Researcher: Which surface of the target does this nanobody cover? Both chains are numbered sequentially, without an antibody numbering scheme.

The target, D-dopachrome decarboxylase from Pectinidae: MPFIMCYTNLTKDKLPDEFAKWISELVSEVLTKPMEKITTTVSTDIDMMRMGSSGPTMMVQIHSIGVFDAERNPGYTEKFIKAIHEKLEVPPNRVVLQYLPVDKVMVGNVP

The starting nanobody: QVQLVESGGGLVQAGGSLRLSCAASGFTFSKYGMHWYRQAPGKEREWVAAISSSGRFTHYADSVKGRFTISRDNAKNTVYLQMNSLKPEDTAVYYCNVGDFYSAVTGDDYWGQGTQVTVSA

Predicted starting complex, target first:
């Protein structure tokens, strides 16, 4: 059950149409999780700083069950940064992934 | 009802090859990523490989990178594991699994019966 929180200082009009769908599909493919299990929030126009700069930045927090560890995470990061840079032209060093493992008993939803 | 049926295991000499298959039914196969796991006697089940629903992305455990290839045929509802350059350490029961698919009754993951792979020195 992935939960995706995207935070960016880009304005909404700078994002492609249906960006929440696009990022959900990307996470679904990279993490091998079904689209129907994904919940996504996109927050734009956020005051952000990274490496001493307020330039274009995107932070993506991904909560998910059973997919995050030291062996697999670097491969995810490579794929996410490449795809997001190509889609939004945010510099690769200003795309930030945060992986947040979740125990399935901590997720409340209809089965 | 979700069913996963692994096949293609057997006895093979070190350096040999095997191709495993997993026939899936009871869900919309093309919407789900698929995984291979393996379990050697006395050890916990370990993750081996994953493939995204479209096949666009694949992932491998370090121990099998460059030797194993995961693939899928969405028209046949089947996922494959091509295993080359096999080593005795690859000896295990191999299972396929569909990620994030749970029994509504038990809450447990769905697993098949597995297929035995034995690699002789």
């Amino acid at each position: 059950m992935p939960f995706i929180m995207c935070y960016t200082n880009l304005t909404k009009d700078k994002l492609p149409d249906e960006f929440a769908k696009w990022i959900s599909e990307l996470v679904s493919e990279v993490l091998t999780k079904p689209m129907e299990k994904i919940t996504t929030t996109v927050s734009t126009d956020i005051d952000m700083m990274r490496m001493g700069s307020s330039g274009p930045t995107m932070m993506v927090q991904i909560h998910s069950i059973g997919v995050f560890d030291a062996e697999r995470n670097p491969g995810y990061t490579e794929k996410f940064i490449k795809a997001i840079h190509e889609k939004l032209e945010v510099p690769p060093n200003r795309v930030v992934l945060q992986y947040l493992p979740v125990d399935k008993v901590m997720v409340g939803n209809v089965p | 009802q979700v069913q996963l049926v692994e096949s293609g295991g057997g006895l093979v000499q070190a350096g040999g090859s095997l191709r495993l298959s997993c026939a899936a039914s009871g869900f919309t196969f093309s919407k789900y990523g698929m995984h291979w796991y393996r379990q050697a006697p006395g050890k916990e089940r370990e993750w081996v490989a994953a493939i995204s629903s479209s096949g666009r992305f694949t992932h491998y455990a370090d121990s099998v990178k460059g030797r194993f290839t995961i693939s899928r045929d969405n028209a046949k509802n089947t996922v494959y594991l091509q295993m080359n350059s096999l080593k005795p350490e690859d000896t295990a029961v191999y299972y396929c699994n569909v990620g994030d698919f749970y029994s509504a009754v038990t809450g447990d993951d769905y697993w098949g019966q597995g297929t035995q792979v034995t690699v002789s020195a």

Modeller: The surface in question is a patchwork of helices and loops with a little strand, though the starting nanobody has no dependable placement on it. Everything said here about structures and binding is computed, not measured.

Researcher: What does G33I do in the binder's CDR1?

Modeller: With the starting design as the reference, G33 has no contacts to assign. The mutant is predicted to bind worse. Its placement is also uncertain, so contacts cannot explain why.

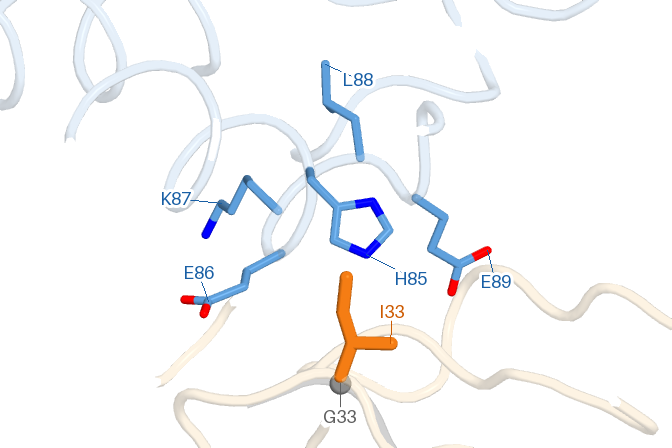
G33I near target H85, E86 and K87, with the old binder laid onto the new pose, the old side chain gray, the new orange and target residues blue. Each close-up shows one of several predicted models, with close polar atoms joined by dashes; the description keeps to bonds found in a majority of the models.

Researcher: And S52Y, in CDR2?

Modeller: S52 likewise has no reliable partner. The predicted effect is negative, and the nanobody still finds no convincing position.

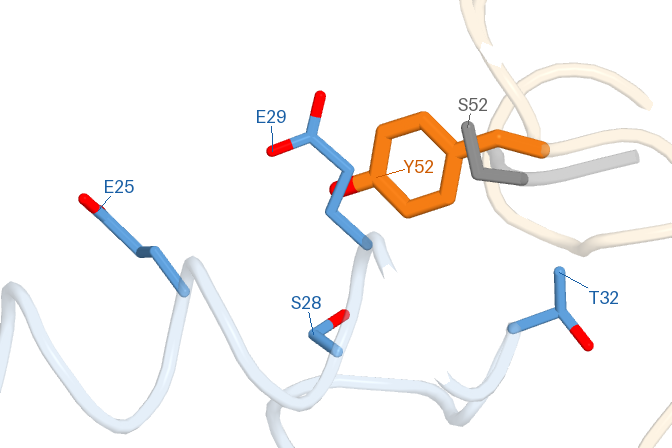
S52Y beside target E25, S28, E29 and T32.

Researcher: What about A50Y+S52I+Y102R, spanning CDR2 and CDR3?

Modeller: None of the original residues can be placed against the target. This mutant scores below the reference, with no trustworthy geometry to single out a cause.

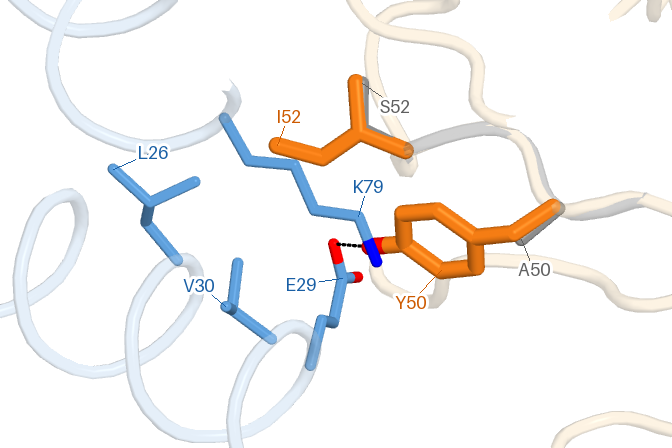
S52I and A50Y near target L26, E29, V30 and K79, with the old binder laid onto the new pose.

Researcher: How does S53E fare in CDR2?

Modeller: S53 has no defined contact. Predicted binding is stronger, and this mutant becomes the reference. The nanobody now has a credible placement, with E53 hydrogen-bonding to target S28 and resting against S28 and E29. The longer side chain's reach to this helix may outweigh repulsion from E29.

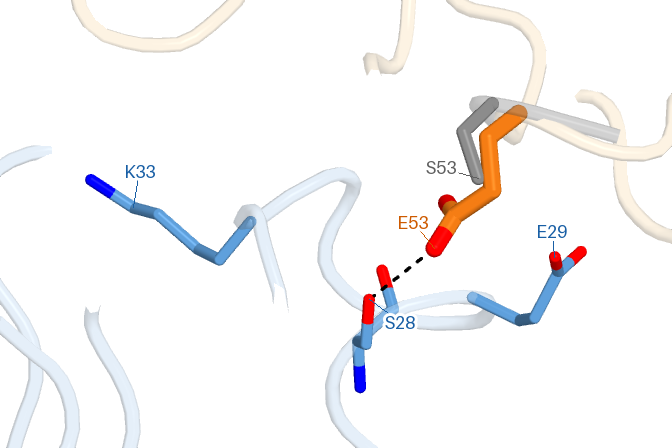
S53E with target S28, E29 and K33.

Researcher: With that in place, what does S103D do?

Modeller: S103, in CDR3, makes no lasting contact with the target. The substitution is predicted to be advantageous and is carried forward. D103 makes none either, so direct contacts leave the gain unexplained.

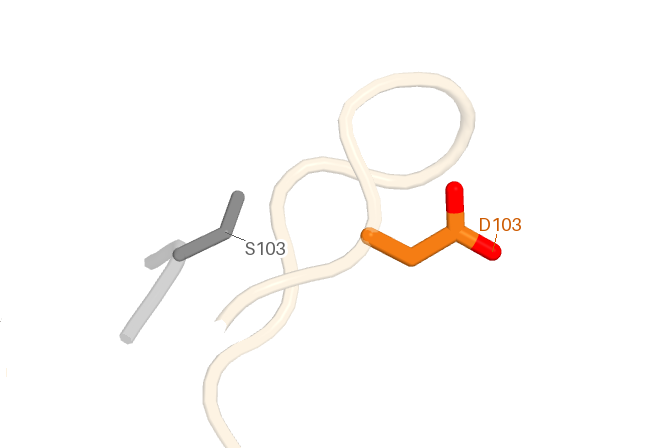
S103D, with the old binder laid onto the new pose and no target residue near enough to draw.

Researcher: What happens with F57Q in CDR2?

Modeller: F57 lies against target L26, E29, V30 and K79. The mutant is predicted to bind far worse, and its placement becomes uncertain. The ring probably anchors the binder on the leucine, valine and carbon stretches of the charged side chains, a surface that polar glutamine covers poorly.

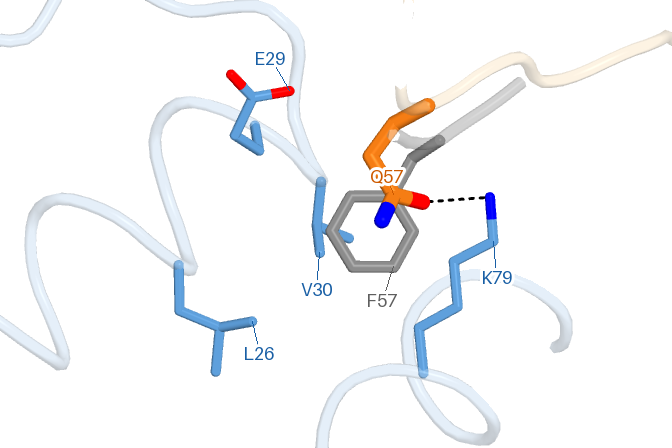
F57Q among target L26, E29, V30 and K79.

Researcher: And Y102G in CDR3?

Modeller: Y102 has no consistent target partner. The mutant scores above the reference and replaces it. The backbones of binder G102 and A104 now hydrogen-bond to target K37, while binder D100 trades its backbone bond to K37 for packing. Binder V105 gains a backbone-to-backbone bond with target M1. Glycine plausibly lets the loop settle around the lysine.

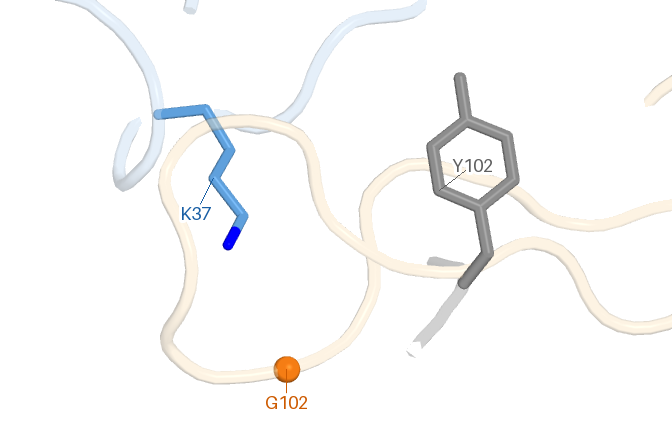
Y102G near target K37, with the old binder laid onto the new pose.

Researcher: What comes of F57Y+D100E+A104G?

Modeller: F57 occupies its helical patch. D100 touches target K33, P34 and K37, forming a salt bridge with K33, and A104 bonds through its backbone to K37. Predicted binding is weaker, so the reference stays.

Y57 keeps the same partners, but E100 retains only target P34, and binder G104 merely grazes target K104. Binder G102 and V105 lose their bonds to target K37 and M1. That loosening of CDR3 may outweigh new contacts from binder T58 to target K79 and binder D103 to target M1, but no single substitution can be blamed.

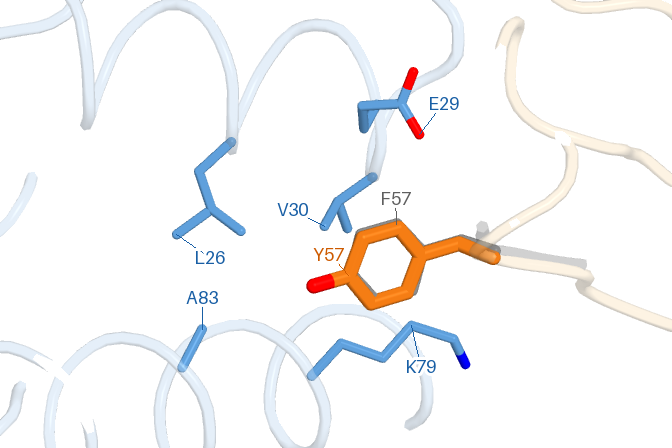
F57Y with target L26, E29, V30, K79 and A83.

Researcher: And G99L+D100E+A104G, all in CDR3?

Modeller: G99 has no persistent contact, while D100 and A104 hold the target lysines as before. The predicted effect is positive, and all three enter the reference.

L99 leans on target K33, E100 keeps the K33 salt bridge and P34 contact, and G104 keeps the backbone bond to K37. Binder T106 gains a hydrogen bond to target N109, while binder D62 stops packing against target E71. Leucine may help by covering the lysine's carbon chain, but the previous mutant also differs at binder position 57, so its contribution is not isolated.

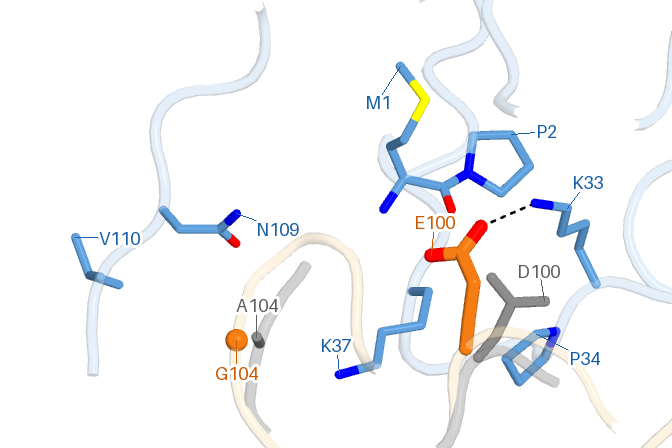
D100E and A104G near target M1, K33, P34, K37 and N109.

Researcher: What does S54F do in CDR2?

Modeller: S54 hydrogen-bonds to target E29 through both backbone and side chain. The substitution is predicted to be highly damaging. F54 finds no stable partner, and binder S52 and E53 also lose their hold on E29, although binder R56 gains a salt bridge to it. The small hydroxyl seems to support a network around the carboxylate that a phenyl ring cannot.

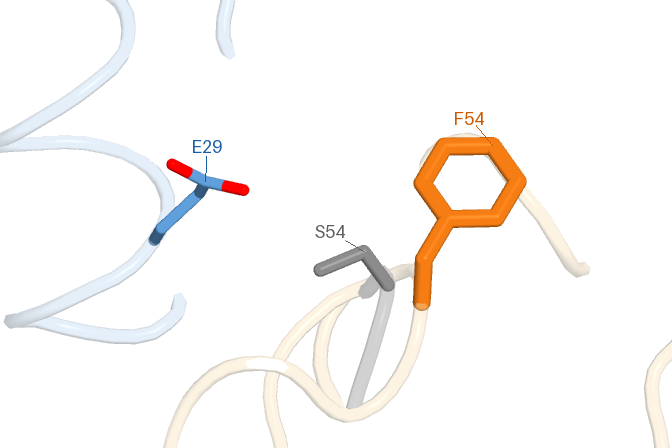
S54F beside target E29.

Researcher: How about A50I, at the start of CDR2?

Modeller: A50 only brushes target T32. This mutant scores far below the reference. Binder I50 and H35 now press against T32, and framework W47 against target E71, but binder L99 leaves target K33. The added bulk may shift the way the two surfaces meet.

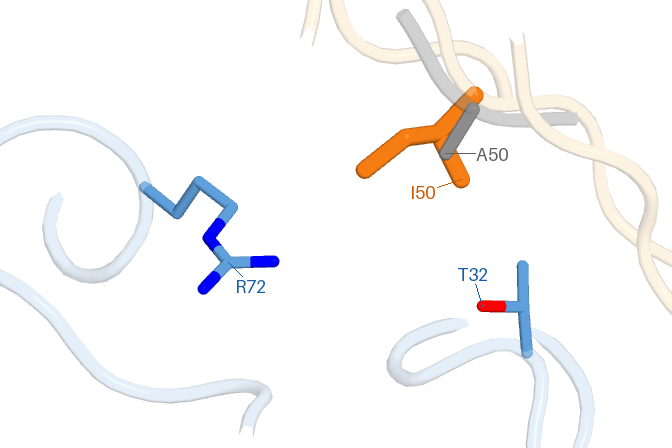
A50I with target T32 and R72.

Researcher: What about S52W+S54L+R56M in the same loop?

Modeller: Both serines hydrogen-bond to target E29, and R56 lightly touches target L26 and E29. Predicted binding is much weaker, with no reliable placement left. Losing both hydroxyls and a positive charge beside that glutamate is a likely cause, though the three effects cannot be separated.

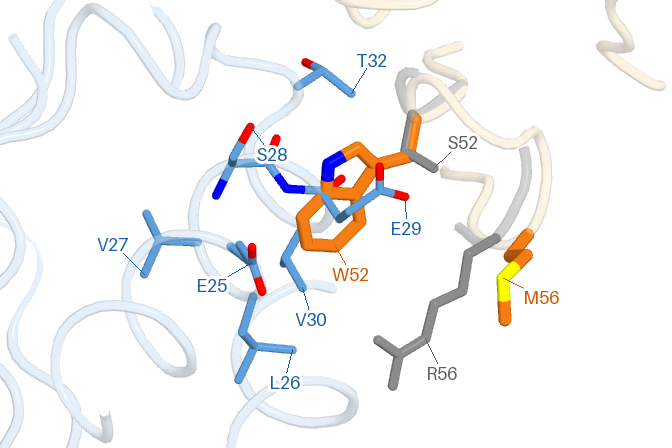
S52W and R56M near target L26, E29 and T32, with the mutant laid onto the reference pose.

Researcher: And A50T?

Modeller: The reference still has alanine just within reach of target T32. The predicted effect is strongly negative. T50 packs against T32, and binder L99 again loses target K33. Since polar threonine and nonpolar isoleucine fare alike, size or branching looks more important than polarity here.

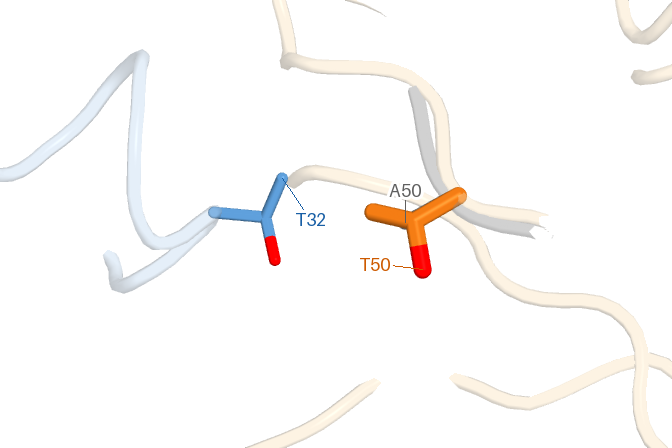
A50T beside target T32.

Researcher: What does G102D do in CDR3?

Modeller: G102 bonds through its backbone to target K37. The mutant is predicted to bind much worse. D102 forms a salt bridge with K37 but sits near the like charge of target E36. Binder G104 and V105 lose their backbone bonds to target K37 and M1, and binder L99 loses target K33. Glycine outperforms both tyrosine and aspartate, suggesting that loop shape matters more than an added charge pair.

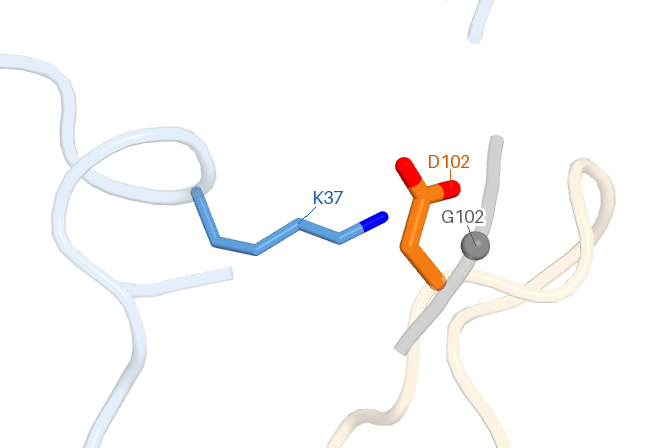
G102D beside target K37.

Researcher: How does T58L+G104R+T106R fare?

Modeller: T58, in CDR2, skims target K79, and binder G104 bonds to target K37. T106, in CDR3, nestles against target I65, K104 and V107, with backbone and side-chain bonds to N109. The combination is predicted to be very damaging.

L58 remains peripheral, and R104 keeps its backbone bond while reaching target N109 and V110. R106 loses target V107 and the side-chain bond to N109, and binder V105 stops packing against target F3, V107 and N109. Long arginines may crowd this closely fitted stretch, though neither is tested alone.

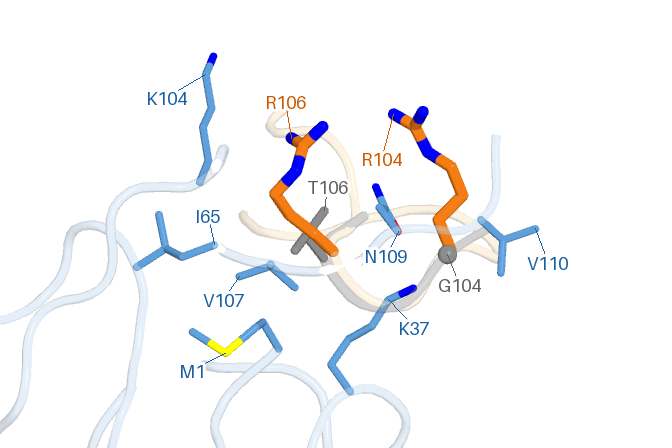
T106R and G104R near target K37, I65, K104, N109 and V110.

Researcher: And D103W?

Modeller: D103 makes only glancing contact with target K37. The substitution is predicted to be tolerated, scoring about level, and the reference keeps aspartate. W103 rests on target V110 with no evident benefit, which suggests a roomy position at the edge of the interface.

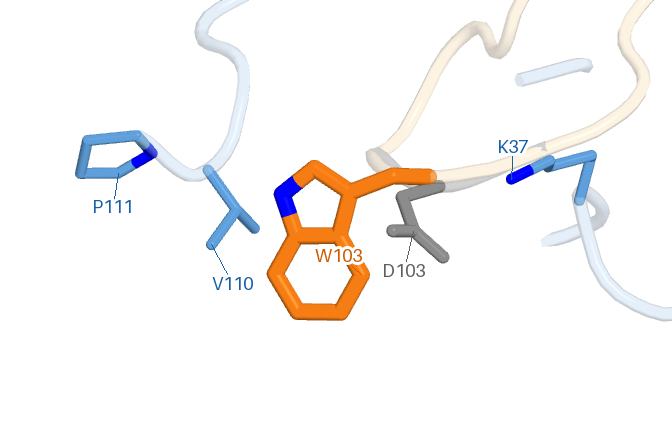
D103W with target K37, V110 and P111.

Researcher: What happens with F57N?

Modeller: F57 still covers target L26, E29, V30 and K79. Predicted binding is weaker. N57 hydrogen-bonds to E29 and K79, and the backbone of binder T58 also bonds to K79. However, the packing on L26 and V30 disappears, and binder L99 loses target K33. As with glutamine, an amide seems a poor replacement for the ring's nonpolar surface.

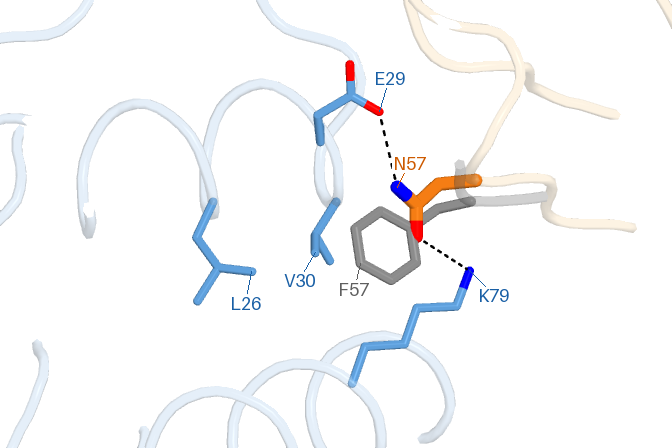
F57N among target L26, E29, V30 and K79.

Researcher: What about G33P in CDR1?

Modeller: Binder G33 scarcely reaches target T32. The mutant scores far below the reference. Proline contacts target T32, K33 and P34, and binder Y32 and A50 gain packing too. But binder H35 shifts its hydrogen bond to the backbone of T32, while binder E53 and L99 stop packing against target E29 and K33. Filling this space, or stiffening the loop, probably displaces more useful contacts.

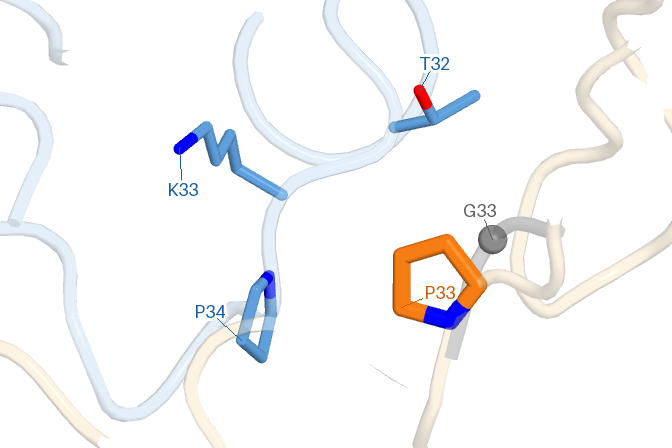
G33P with target T32, K33 and P34.

Researcher: And Y32I+G33T+T106F, across CDR1 and CDR3?

Modeller: Binder Y32 lies on target P34 and hydrogen-bonds to E36. Binder G33 sits by target T32, and T106 fits among target I65, K104, V107 and N109. The predicted effect is severely negative, and the binder can no longer be placed with confidence. Lost hydroxyls and crowding are plausible causes, but their shares are unknown.

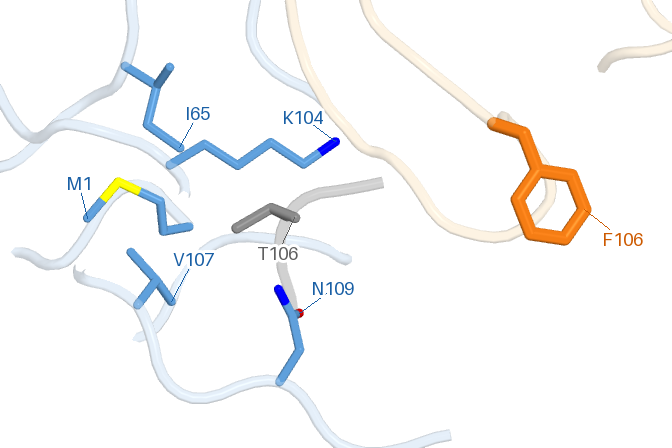
T106F near target I65, K104, V107 and N109, with the mutant laid onto the reference pose.

Researcher: Which design comes out best overall?

Modeller: The one carrying S53E+G99L+D100E+Y102G+S103D+A104G. It is predicted to bind far better than the start, with a confidently modelled interface.

Its sequence: QVQLVESGGGLVQAGGSLRLSCAASGFTFSKYGMHWYRQAPGKEREWVAAISESGRFTHYADSVKGRFTISRDNAKNTVYLQMNSLKPEDTAVYYCNVLEFGDGVTGDDYWGQGTQVTVSA

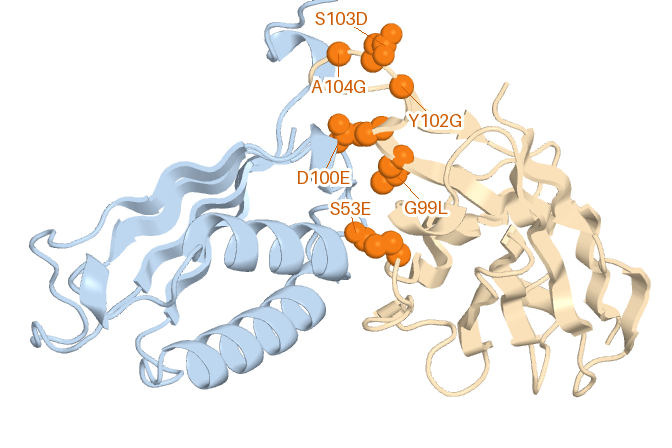
The final complex, with the target pale blue, the binder pale orange and side chains that differ from the start as orange spheres.

Researcher: What does this target want from a binder?

Modeller: In CDR2, the predictions favor phenylalanine at 57 over target L26 and V30, small hydrogen-bond donors at 52 and 54 around target E29, and glutamate at 53 reaching target S28.

In CDR3, they favor glycine at 102, with the loop's backbone gripping target K37. L99, E100 and G104 are favored as a set, the first two giving target K33 both a nonpolar neighbour and an opposite charge. Binder V105 and T106 supply compact packing and hydrogen bonds around target V107 and N109, while binder position 103 accepts aspartate or tryptophan.

The modelled interface also pairs binder Y32 with target P34 and E36, binder H35 with target T32, binder W47 with target R72, binder H59 with target Y76 and K79, and binder D108 with target K104, though no single substitution tests these.

The predictions argue against enlarging binder positions 33, 50 and 102, putting an amide at 57, or swapping the serines around target E29 for bulky hydrophobic residues. Large residues at binder position 106 are suspect too, on evidence from combinations only. Added contacts tend to be a poor trade when they dislodge the existing ones around target E29, K33 and K37.